# Side-chain swaps in a minibinder for a DUF4426 protein

The target is a DUF4426 domain-containing protein from Gammaproteobacteria.

Target sequence: MALPAFAGGSINSGNYVLHYSAVNSLQIPQAVADSNGIDRAGDTAIVMITLQKPTSDAPLNAVPADVTGSARSLMGERKTLSFKRVENAGSVYALAPVAIEDEQTLTFDLNVRAADGRATIPVQFNQTFYTR

Starting minibinder: SFDTQRLSNVLGYDNPDVFRWLEENFEPEEEAITFLMLFRKAYSAEEVKAMSAEEVLERLRELLVEYRAGEQ

Predicted complex (target, then binder):
């Protein structure tokens, strides 16, 4: 069965909206990578998490989140992800690099905790990466 | 067609021209969302709202070139 080429998405949980994605770091435009301290490399993907708590006055209200989790291969090897919080362009989000190999499928198991302590949102998704 | 509420939640306001452009350039919707979030990492909601419609599309086209170059 062929998997979708792209698996990013959004989750609504209570008063929160969570956006998640993972892309090869080479797909991140250079100016964005520079602003976020990303080293663009063919063997590195970036997992990106944005947590929003919309209000009537601030529908895109991005809030700080602590993200923990891992990436696992189809063979079961698991790598712990190291997320860092980034503030840029009037927003806050979390980024984690992960080593990838050509045609590798990784499954991400994440927990996103709002910094206000009011939510923990589990996220699981998979993505196949290419290094060419 | 893409869910315009999801797109406006990322972009910061309702912009049918941008949403149409995204539909023309992406499949599936999830990639369009990721791309738009990359755009919002380069430009704040206030900056985008201050741009003309033509300027927003020009910035998106410039970003798309780099994004797709990274796919190869």
């Amino acid at each position: 069965m062929a998997l979708p080429a792209f698996a990013g998405g959004s989750i609504n949980s209570g008063n929160y909206v969570l956006h998640y994605s993972a892309v090869n770091s080479l797909q991140i435009p250079q100016a964005v990578a520079d602003s976020n301290g990303i080293d663009r490399a063919g063997d590195t993907a970036i997992v990106m998490i944005t947590l929003q708590k919309p209000t009537s006055d601030a529908p895109l209200n991005a809030v700080p989140a602590d993200v923990t989790g891992s990436a696992r291969s189809l063979m079961g090897e698991r790598k712990t992800l190291s997320f860092k919080r980034v503030e840029n362009a009037g927003s806050v989000y979390a980024l984690a690099p992960v080593a990838i190999e050509d045609e590798q499928t990784l499954t991400f198991d994440l927990n996103v905790r709002a910094a206000d302590g009011r939510a923990t949102i589990p996220v699981q998704f998979n993505q196949t990466f290419y290094t060419r | 067609s893409f869910d315009t509420q999801r797109l406006s939640n990322v972009l910061g306001y309702d912009n049918p021209d941008v949403f149409r452009w995204l539909e023309e350039n992406f499949e599936p919707e999830e990639e369009a969302i990721t791309f738009l979030m990359l755009f919002r990492k380069a430009y704040s909601a206030e900056e985008v709202k201050a741009m003309s419609a033509e300027e927003v599309l020009e910035r998106l086209r410039e970003l798309l070139v780099e994004y797709r170059a990274g796919e190869q």

Every structure and binding effect described here is computed, not measured.

## Design 1: P28M and E31I

Problem: What happens when the binder takes P28M in a loop and E31I in helix 3?

Solution: Predicted affinity is much lower than for the starting design. Binder Glu31 originally rests against target Phe6, which Pro28 only grazes. The variant has no reliable placement on the target, and either swap could be responsible.

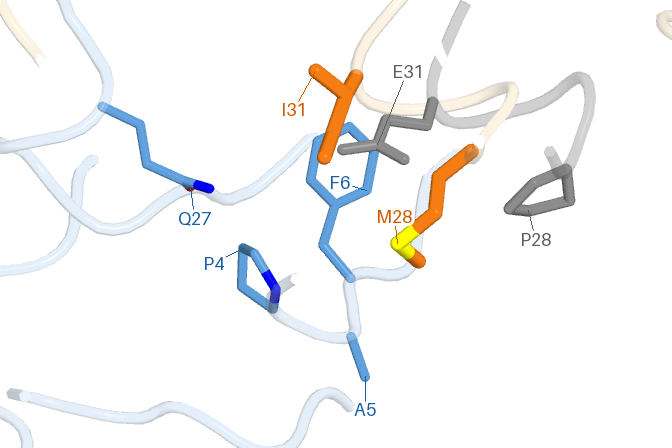
P28M and E31I near target Phe6 and Gln27, with old side chains gray, new ones orange and target residues blue. Here and below, any dashes link polar atoms that lie close in one sampled model; the text follows the consensus of the predictions, so the two can differ.

## Design 2: T34L, A45W and Y67L

Problem: How does the binder respond to T34L, A45W and Y67L, each in a different helix?

Solution: Together they give far lower predicted affinity. In the current lead, Thr34 meets target Phe6 and Ser21, Ala45 brushes target Leu60, and Tyr67 lies against target Gln27. The variant's binding mode is uncertain. Crowding by the larger side chains and loss of the tyrosine ring are both possible causes.

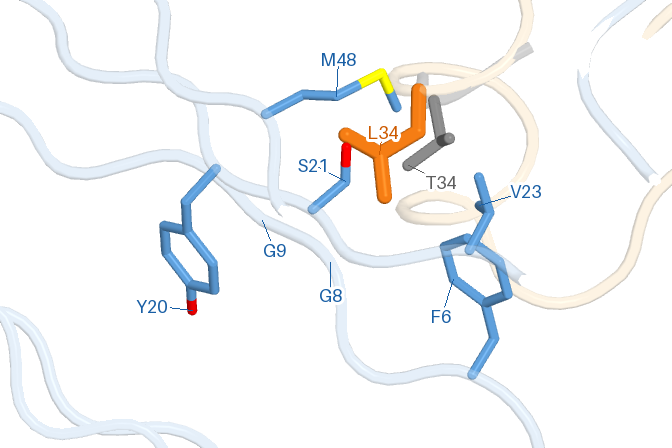
T34L overlaid on the earlier pose, near target Phe6, Ser21 and Val23.

## Design 3: N9Y, E31I and L38Y

Problem: What comes of combining N9Y in helix 1 with E31I and L38Y in helix 3?

Solution: Predicted affinity is much lower, and no dependable complex emerges. Binder Asn9 only skims target Gln52 and Leu60, while Glu31 meets target Phe6 and Leu38 nestles against target Ile28 and Met48. Tyrosine may fit that last spot poorly, but its effect cannot be separated from the others.

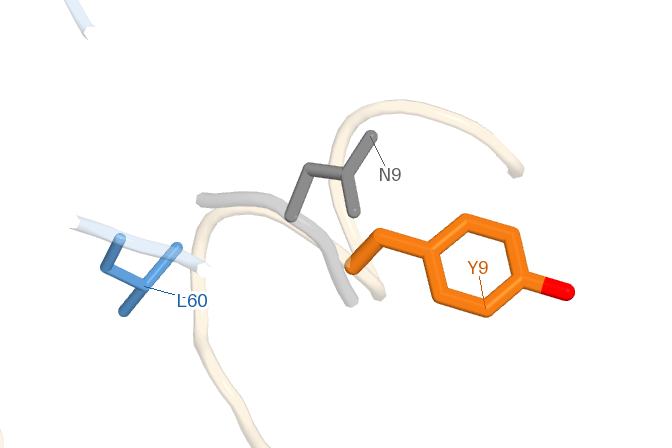
N9Y overlaid on the earlier pose, beside target Leu60.

## Design 4: L38S

Problem: What does a small, polar side chain do in helix 3, through L38S alone?

Solution: This one swap leaves predicted affinity far lower. Binder Leu38 covers target Ile28 and Met48, both hydrophobic, whereas the serine variant finds no convincing position. Serine is probably too short and too polar to replace that packing.

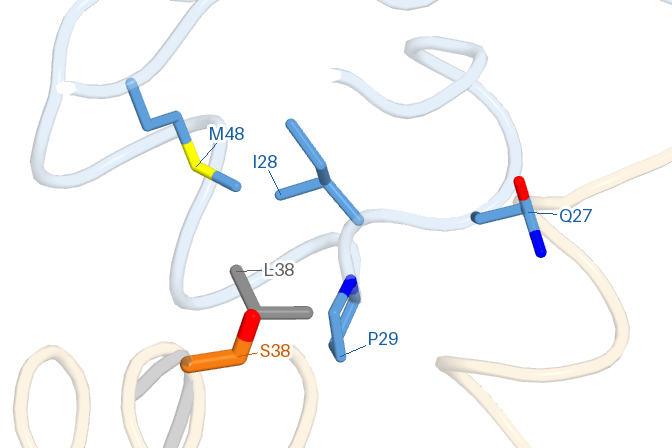
L38S overlaid on the earlier pose, near target Ile28 and Met48.

## Design 5: E31L and I33V

Problem: How do E31L and I33V, close together in helix 3, affect binding?

Solution: The pair has much lower predicted affinity and cannot be placed with confidence. Binder Ile33 has no consistent partner on the target, so suspicion falls on losing Glu31 beside target Phe6. That remains an inference, since trimming Ile33 could also disturb the binder's own fold.

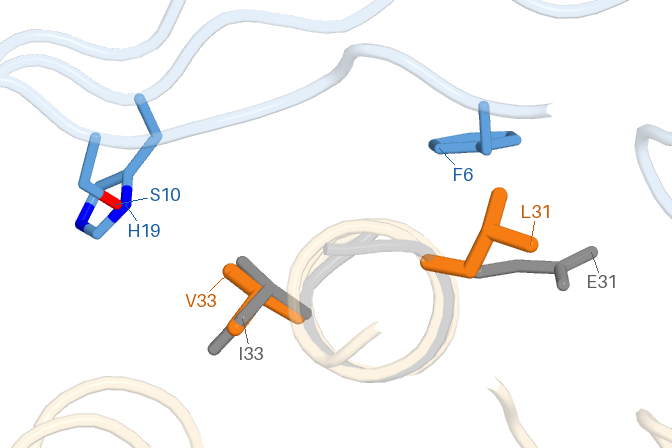
E31L and I33V overlaid on the earlier pose, with target Phe6, Ser10 and His19.

## Design 6: M37Q, L38V and Y67P

Problem: What follows from M37Q and L38V in helix 3, together with Y67P in helix 5?

Solution: Predicted affinity ends up far lower, with no trustworthy arrangement of the two chains. The swaps replace Met37 against target His19, Leu38 against target Ile28 and Met48, and Tyr67 against target Gln27. Glutamine adds polarity, valine shortens the reach and proline tends to break helices, so any could contribute.

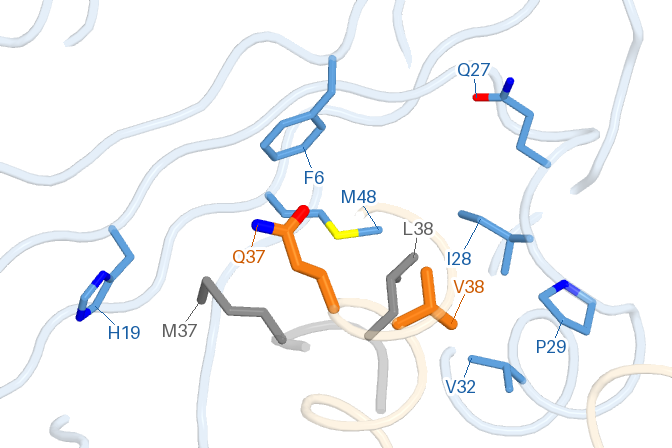
L38V and M37Q near target His19, Ile28 and Met48.

## Design 7: E30L and E31K

Problem: What is the effect of replacing neighboring helix 3 glutamates with E30L and E31K?

Solution: The result is much lower predicted affinity. Binder Glu30 and Glu31 sit against target Gly8 and Phe6, respectively, and without them the docking becomes uncertain. The local charge shifts from negative to positive, but neither target partner is charged, so these contacts offer no simple explanation.

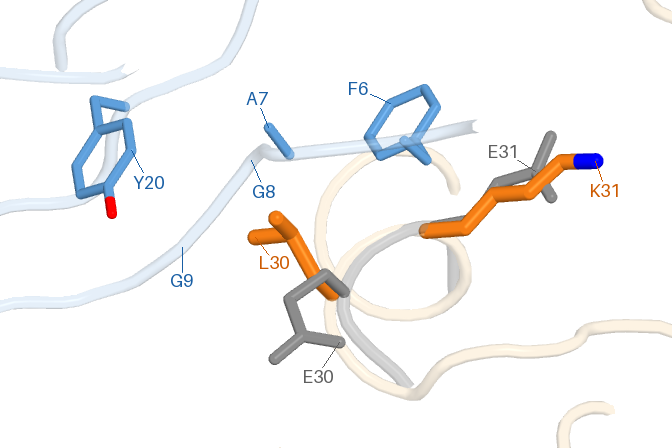
E30L and E31K overlaid on the earlier pose, near target Phe6, Ala7 and Gly8.

## Design 8: L38N

Problem: How does L38N fare, given that asparagine is closer to leucine's size than serine is?

Solution: Predicted affinity is far lower here too, and the complex is poorly defined. Asparagine branches like leucine but would offer a polar amide to target Ile28 and Met48. A similar shape appears insufficient without hydrophobic character.

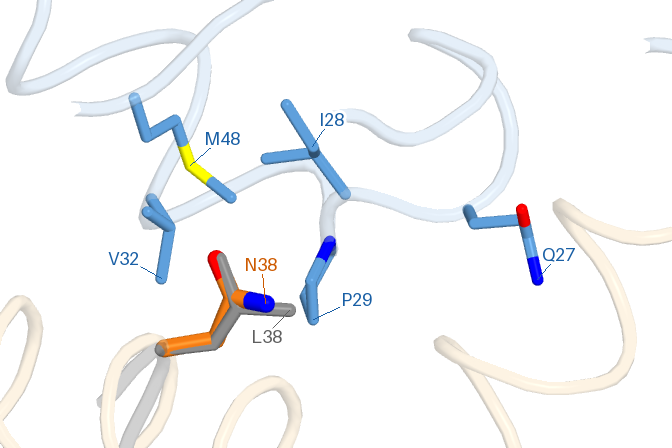
L38N overlaid on the earlier pose, near target Ile28, Pro29 and Met48.

## Design 9: L38K

Problem: What about L38K, which puts a long, flexible side chain in the same position?

Solution: Lysine gives much lower predicted affinity, with no credible binding mode. Its carbon chain could in principle cover target Ile28 and Met48 as leucine does, but its charged tip is probably costly to bury there.

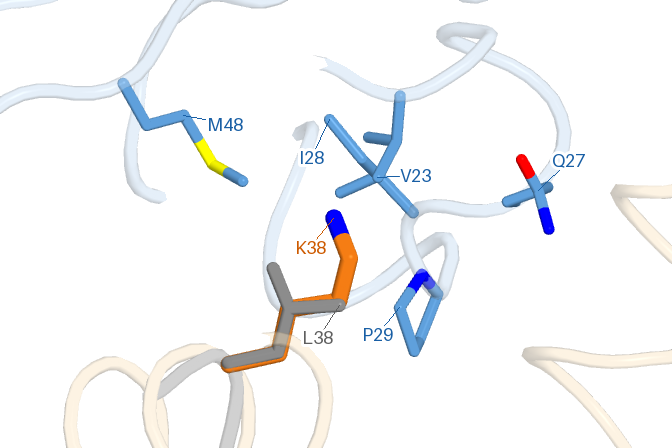
L38K overlaid on the earlier pose, near target Val23, Ile28 and Met48.

## Design 10: M37L

Problem: What happens when M37L exchanges one hydrophobic residue for another in helix 3?

Solution: Predicted affinity is higher, and this design becomes the current lead. Binder Leu37 keeps methionine's contact with target His19 and adds target Thr50, both on strands. The branched side chain may sit more snugly on this surface. Elsewhere, binder Arg6 gains a hydrogen bond to target Ser10, and binder Glu30 reaches target Phe6 and Gly9.

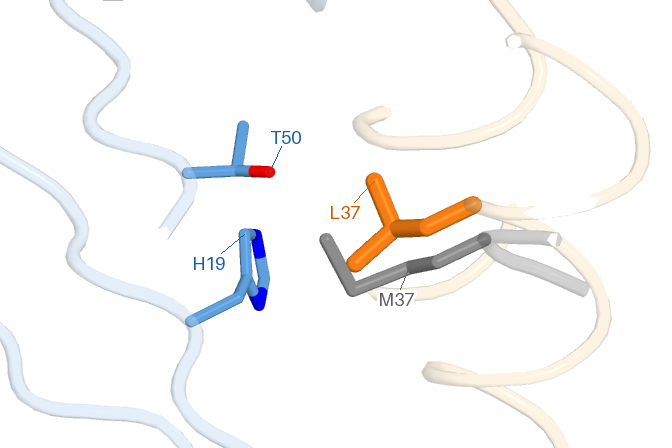
M37L beside target His19 and Thr50.

## Design 11: Y67N

Problem: With Leu37 in place, what does Y67N do in helix 5?

Solution: Against the current lead, predicted affinity is far lower. Binder Tyr67 leans on target Gln27, while the asparagine variant has no reliable placement. Although asparagine can hydrogen-bond with glutamine, the broad ring seems to matter more. That reading also fits the leucine and proline variants, though both carry other swaps.

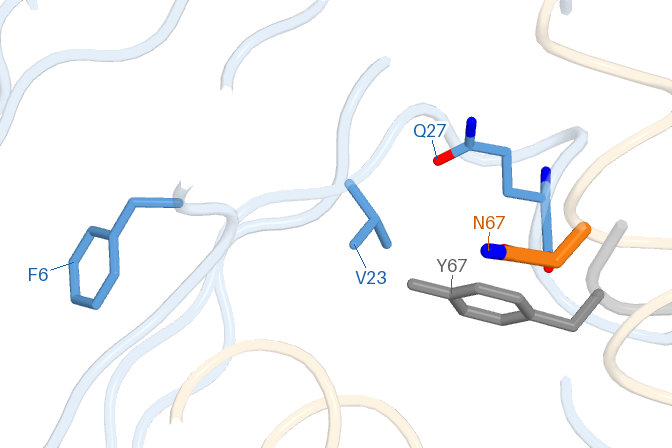
Y67N with target Phe6, Val23 and Gln27.

## Design 12: K41L and L63F

Problem: How does the current lead respond to K41L in helix 3 and L63F in helix 5?

Solution: The pair yields higher predicted affinity, and both swaps carry forward. Like the lysine before it, binder Leu41 touches target Val32 and Tyr93, and it also shows a backbone hydrogen bond with target Asn88. Binder Phe63 keeps leucine's contact with target Pro29 and extends to target Val32.

Removing a charge and adding a ring plausibly suit this hydrophobic patch, though neither swap is tested alone. Farther away, binder Val10 picks up target His19 and binder Thr34 picks up target Val23. Binder Arg6 trades its hydrogen bond to target Ser10 for simple contact, and Glu30 loses target Gly9.

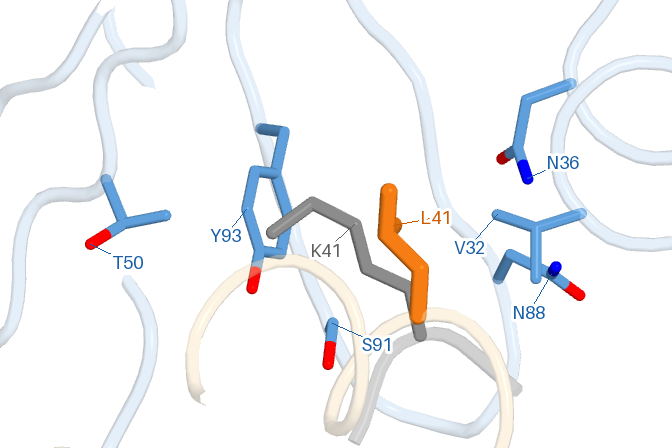
K41L near target Val32, Asn88 and Tyr93.

## Design 13: L38K

Problem: What does L38K do in a binder that now carries Leu37, Leu41 and Phe63?

Solution: Once more, predicted affinity is much lower. Leucine's packing against target Ile28 and Met48 gives way to an uncertain complex. The nearby changes apparently do not make this patch any more welcoming to a charge.

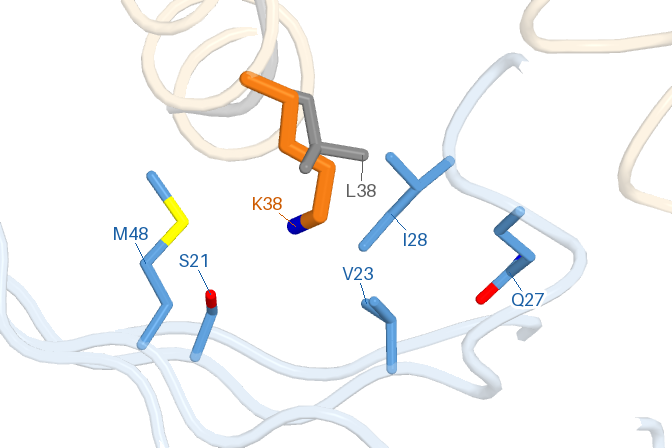
L38K near target Val23, Ile28 and Met48.

## Design 14: A32V

Problem: What does the extra bulk of A32V do in the binder's helix 3?

Solution: Predicted affinity is essentially unchanged, so the current lead keeps its alanine. Neither side chain engages the target consistently, which probably explains the tolerance. Neighboring Ile33 gains a contact with target Gly8, to no clear benefit.

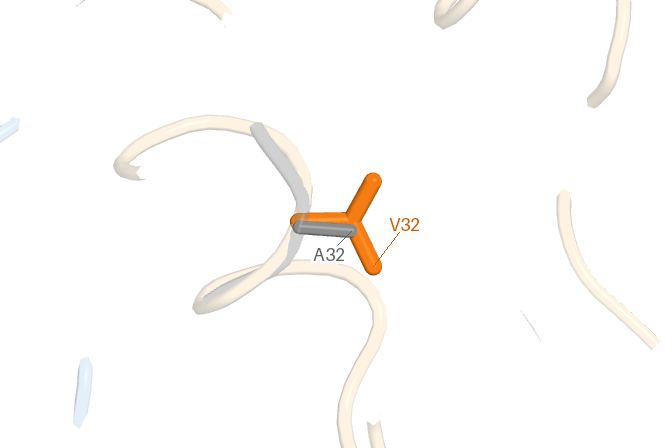
A32V, with no target residue close enough to be drawn.

## Design 15: S44I

Problem: How does S44I, a larger and more hydrophobic residue in a binder loop, affect binding?

Solution: Predicted affinity comes out far lower. Isoleucine touches target Ala89 just as serine does, and binder Leu38 even adds target Val23, so the contacts do not explain the loss. One possibility is that a bulky, branched residue strains the loop.

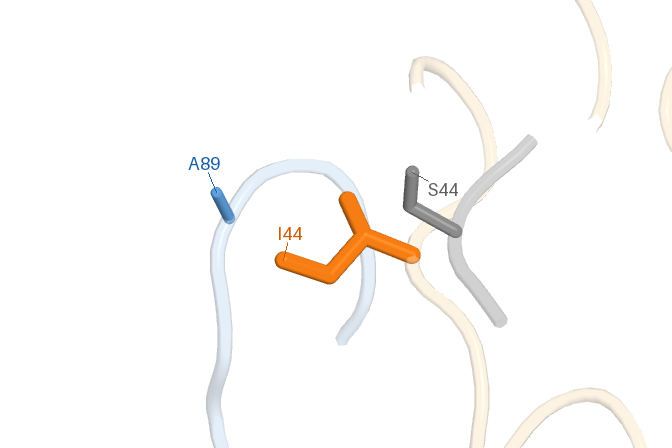
S44I beside target Ala89.

## Design 16: P28M, L37M and Q72E

Problem: What results from P28M in a loop, L37M in helix 3 and Q72E at the binder's C-terminus?

Solution: Predicted affinity is higher, and all three swaps are kept. In the current lead, Leu37 now contacts target His19, Met48 and Tyr93, with a backbone hydrogen bond to Tyr93. Methionine retains these and adds target Tyr20 and Ser21, while binder Ile33 gains target Gly8 and Gly9.

The other swaps reduce contact. Binder Met28 gives up proline's hold on target Phe6, and Glu72 only grazes target Arg132, where glutamine sat closer, although their opposite charges may still attract. No single swap can take the credit. Methionine's flexibility may suit the altered interface, but leucine is favored in design 10, the only direct comparison. The tolerance of P28M here also hints that E31I is the trouble in design 1.

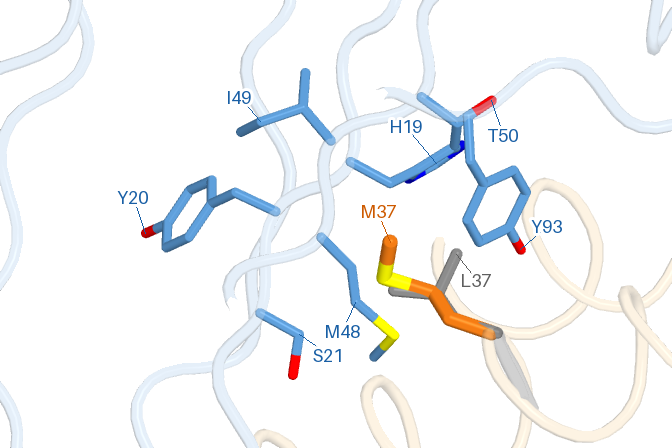
L37M among target His19, Tyr20, Ser21, Met48 and Tyr93.

## The final design

Design 16 is the best overall, with a confidently modelled interface and far higher predicted affinity than the start. Its net changes are P28M, K41L, L63F and Q72E, since position 37 returns to methionine.

Final minibinder: SFDTQRLSNVLGYDNPDVFRWLEENFEMEEEAITFLMLFRLAYSAEEVKAMSAEEVLERLREFLVEYRAGEE

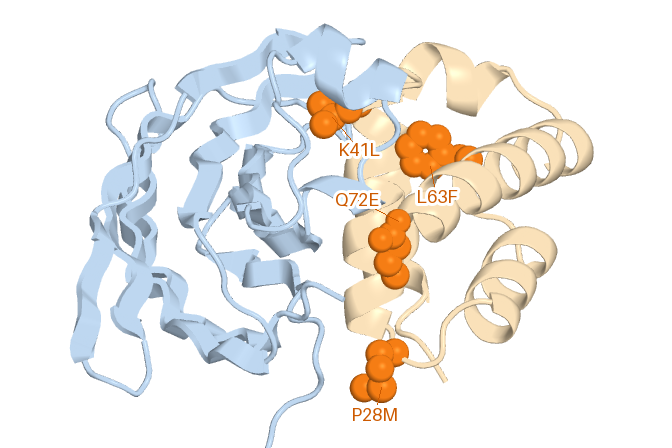
The final complex, with the target pale blue, the binder pale orange and side chains that differ from the start as orange spheres.

## What this target wants from a binder

The predictions favor a hydrophobic face on binder helix 3, with Leu38 against target Ile28 and Met48, and leucine or methionine at 37 over the target's strands. Leu41 and Phe63 are favored as a pair around target Val32. Helix 5 also supplies Tyr67, whose ring appears important against target Gln27.

Polar contacts complete the modelled interface. Binder Thr34, Arg40 and Glu71 hydrogen-bond to target Ser21, Ser91 and Gln27, respectively, though none is tested alone. Glu30 and Glu31 meet the target loop around Phe6, and keeping them is the cautious choice, since every design replacing either has lower predicted affinity, always alongside another swap.

The clearest things to avoid, according to the predictions, are polar or charged side chains at binder position 38, asparagine in place of Tyr67, and isoleucine in place of the small Ser44.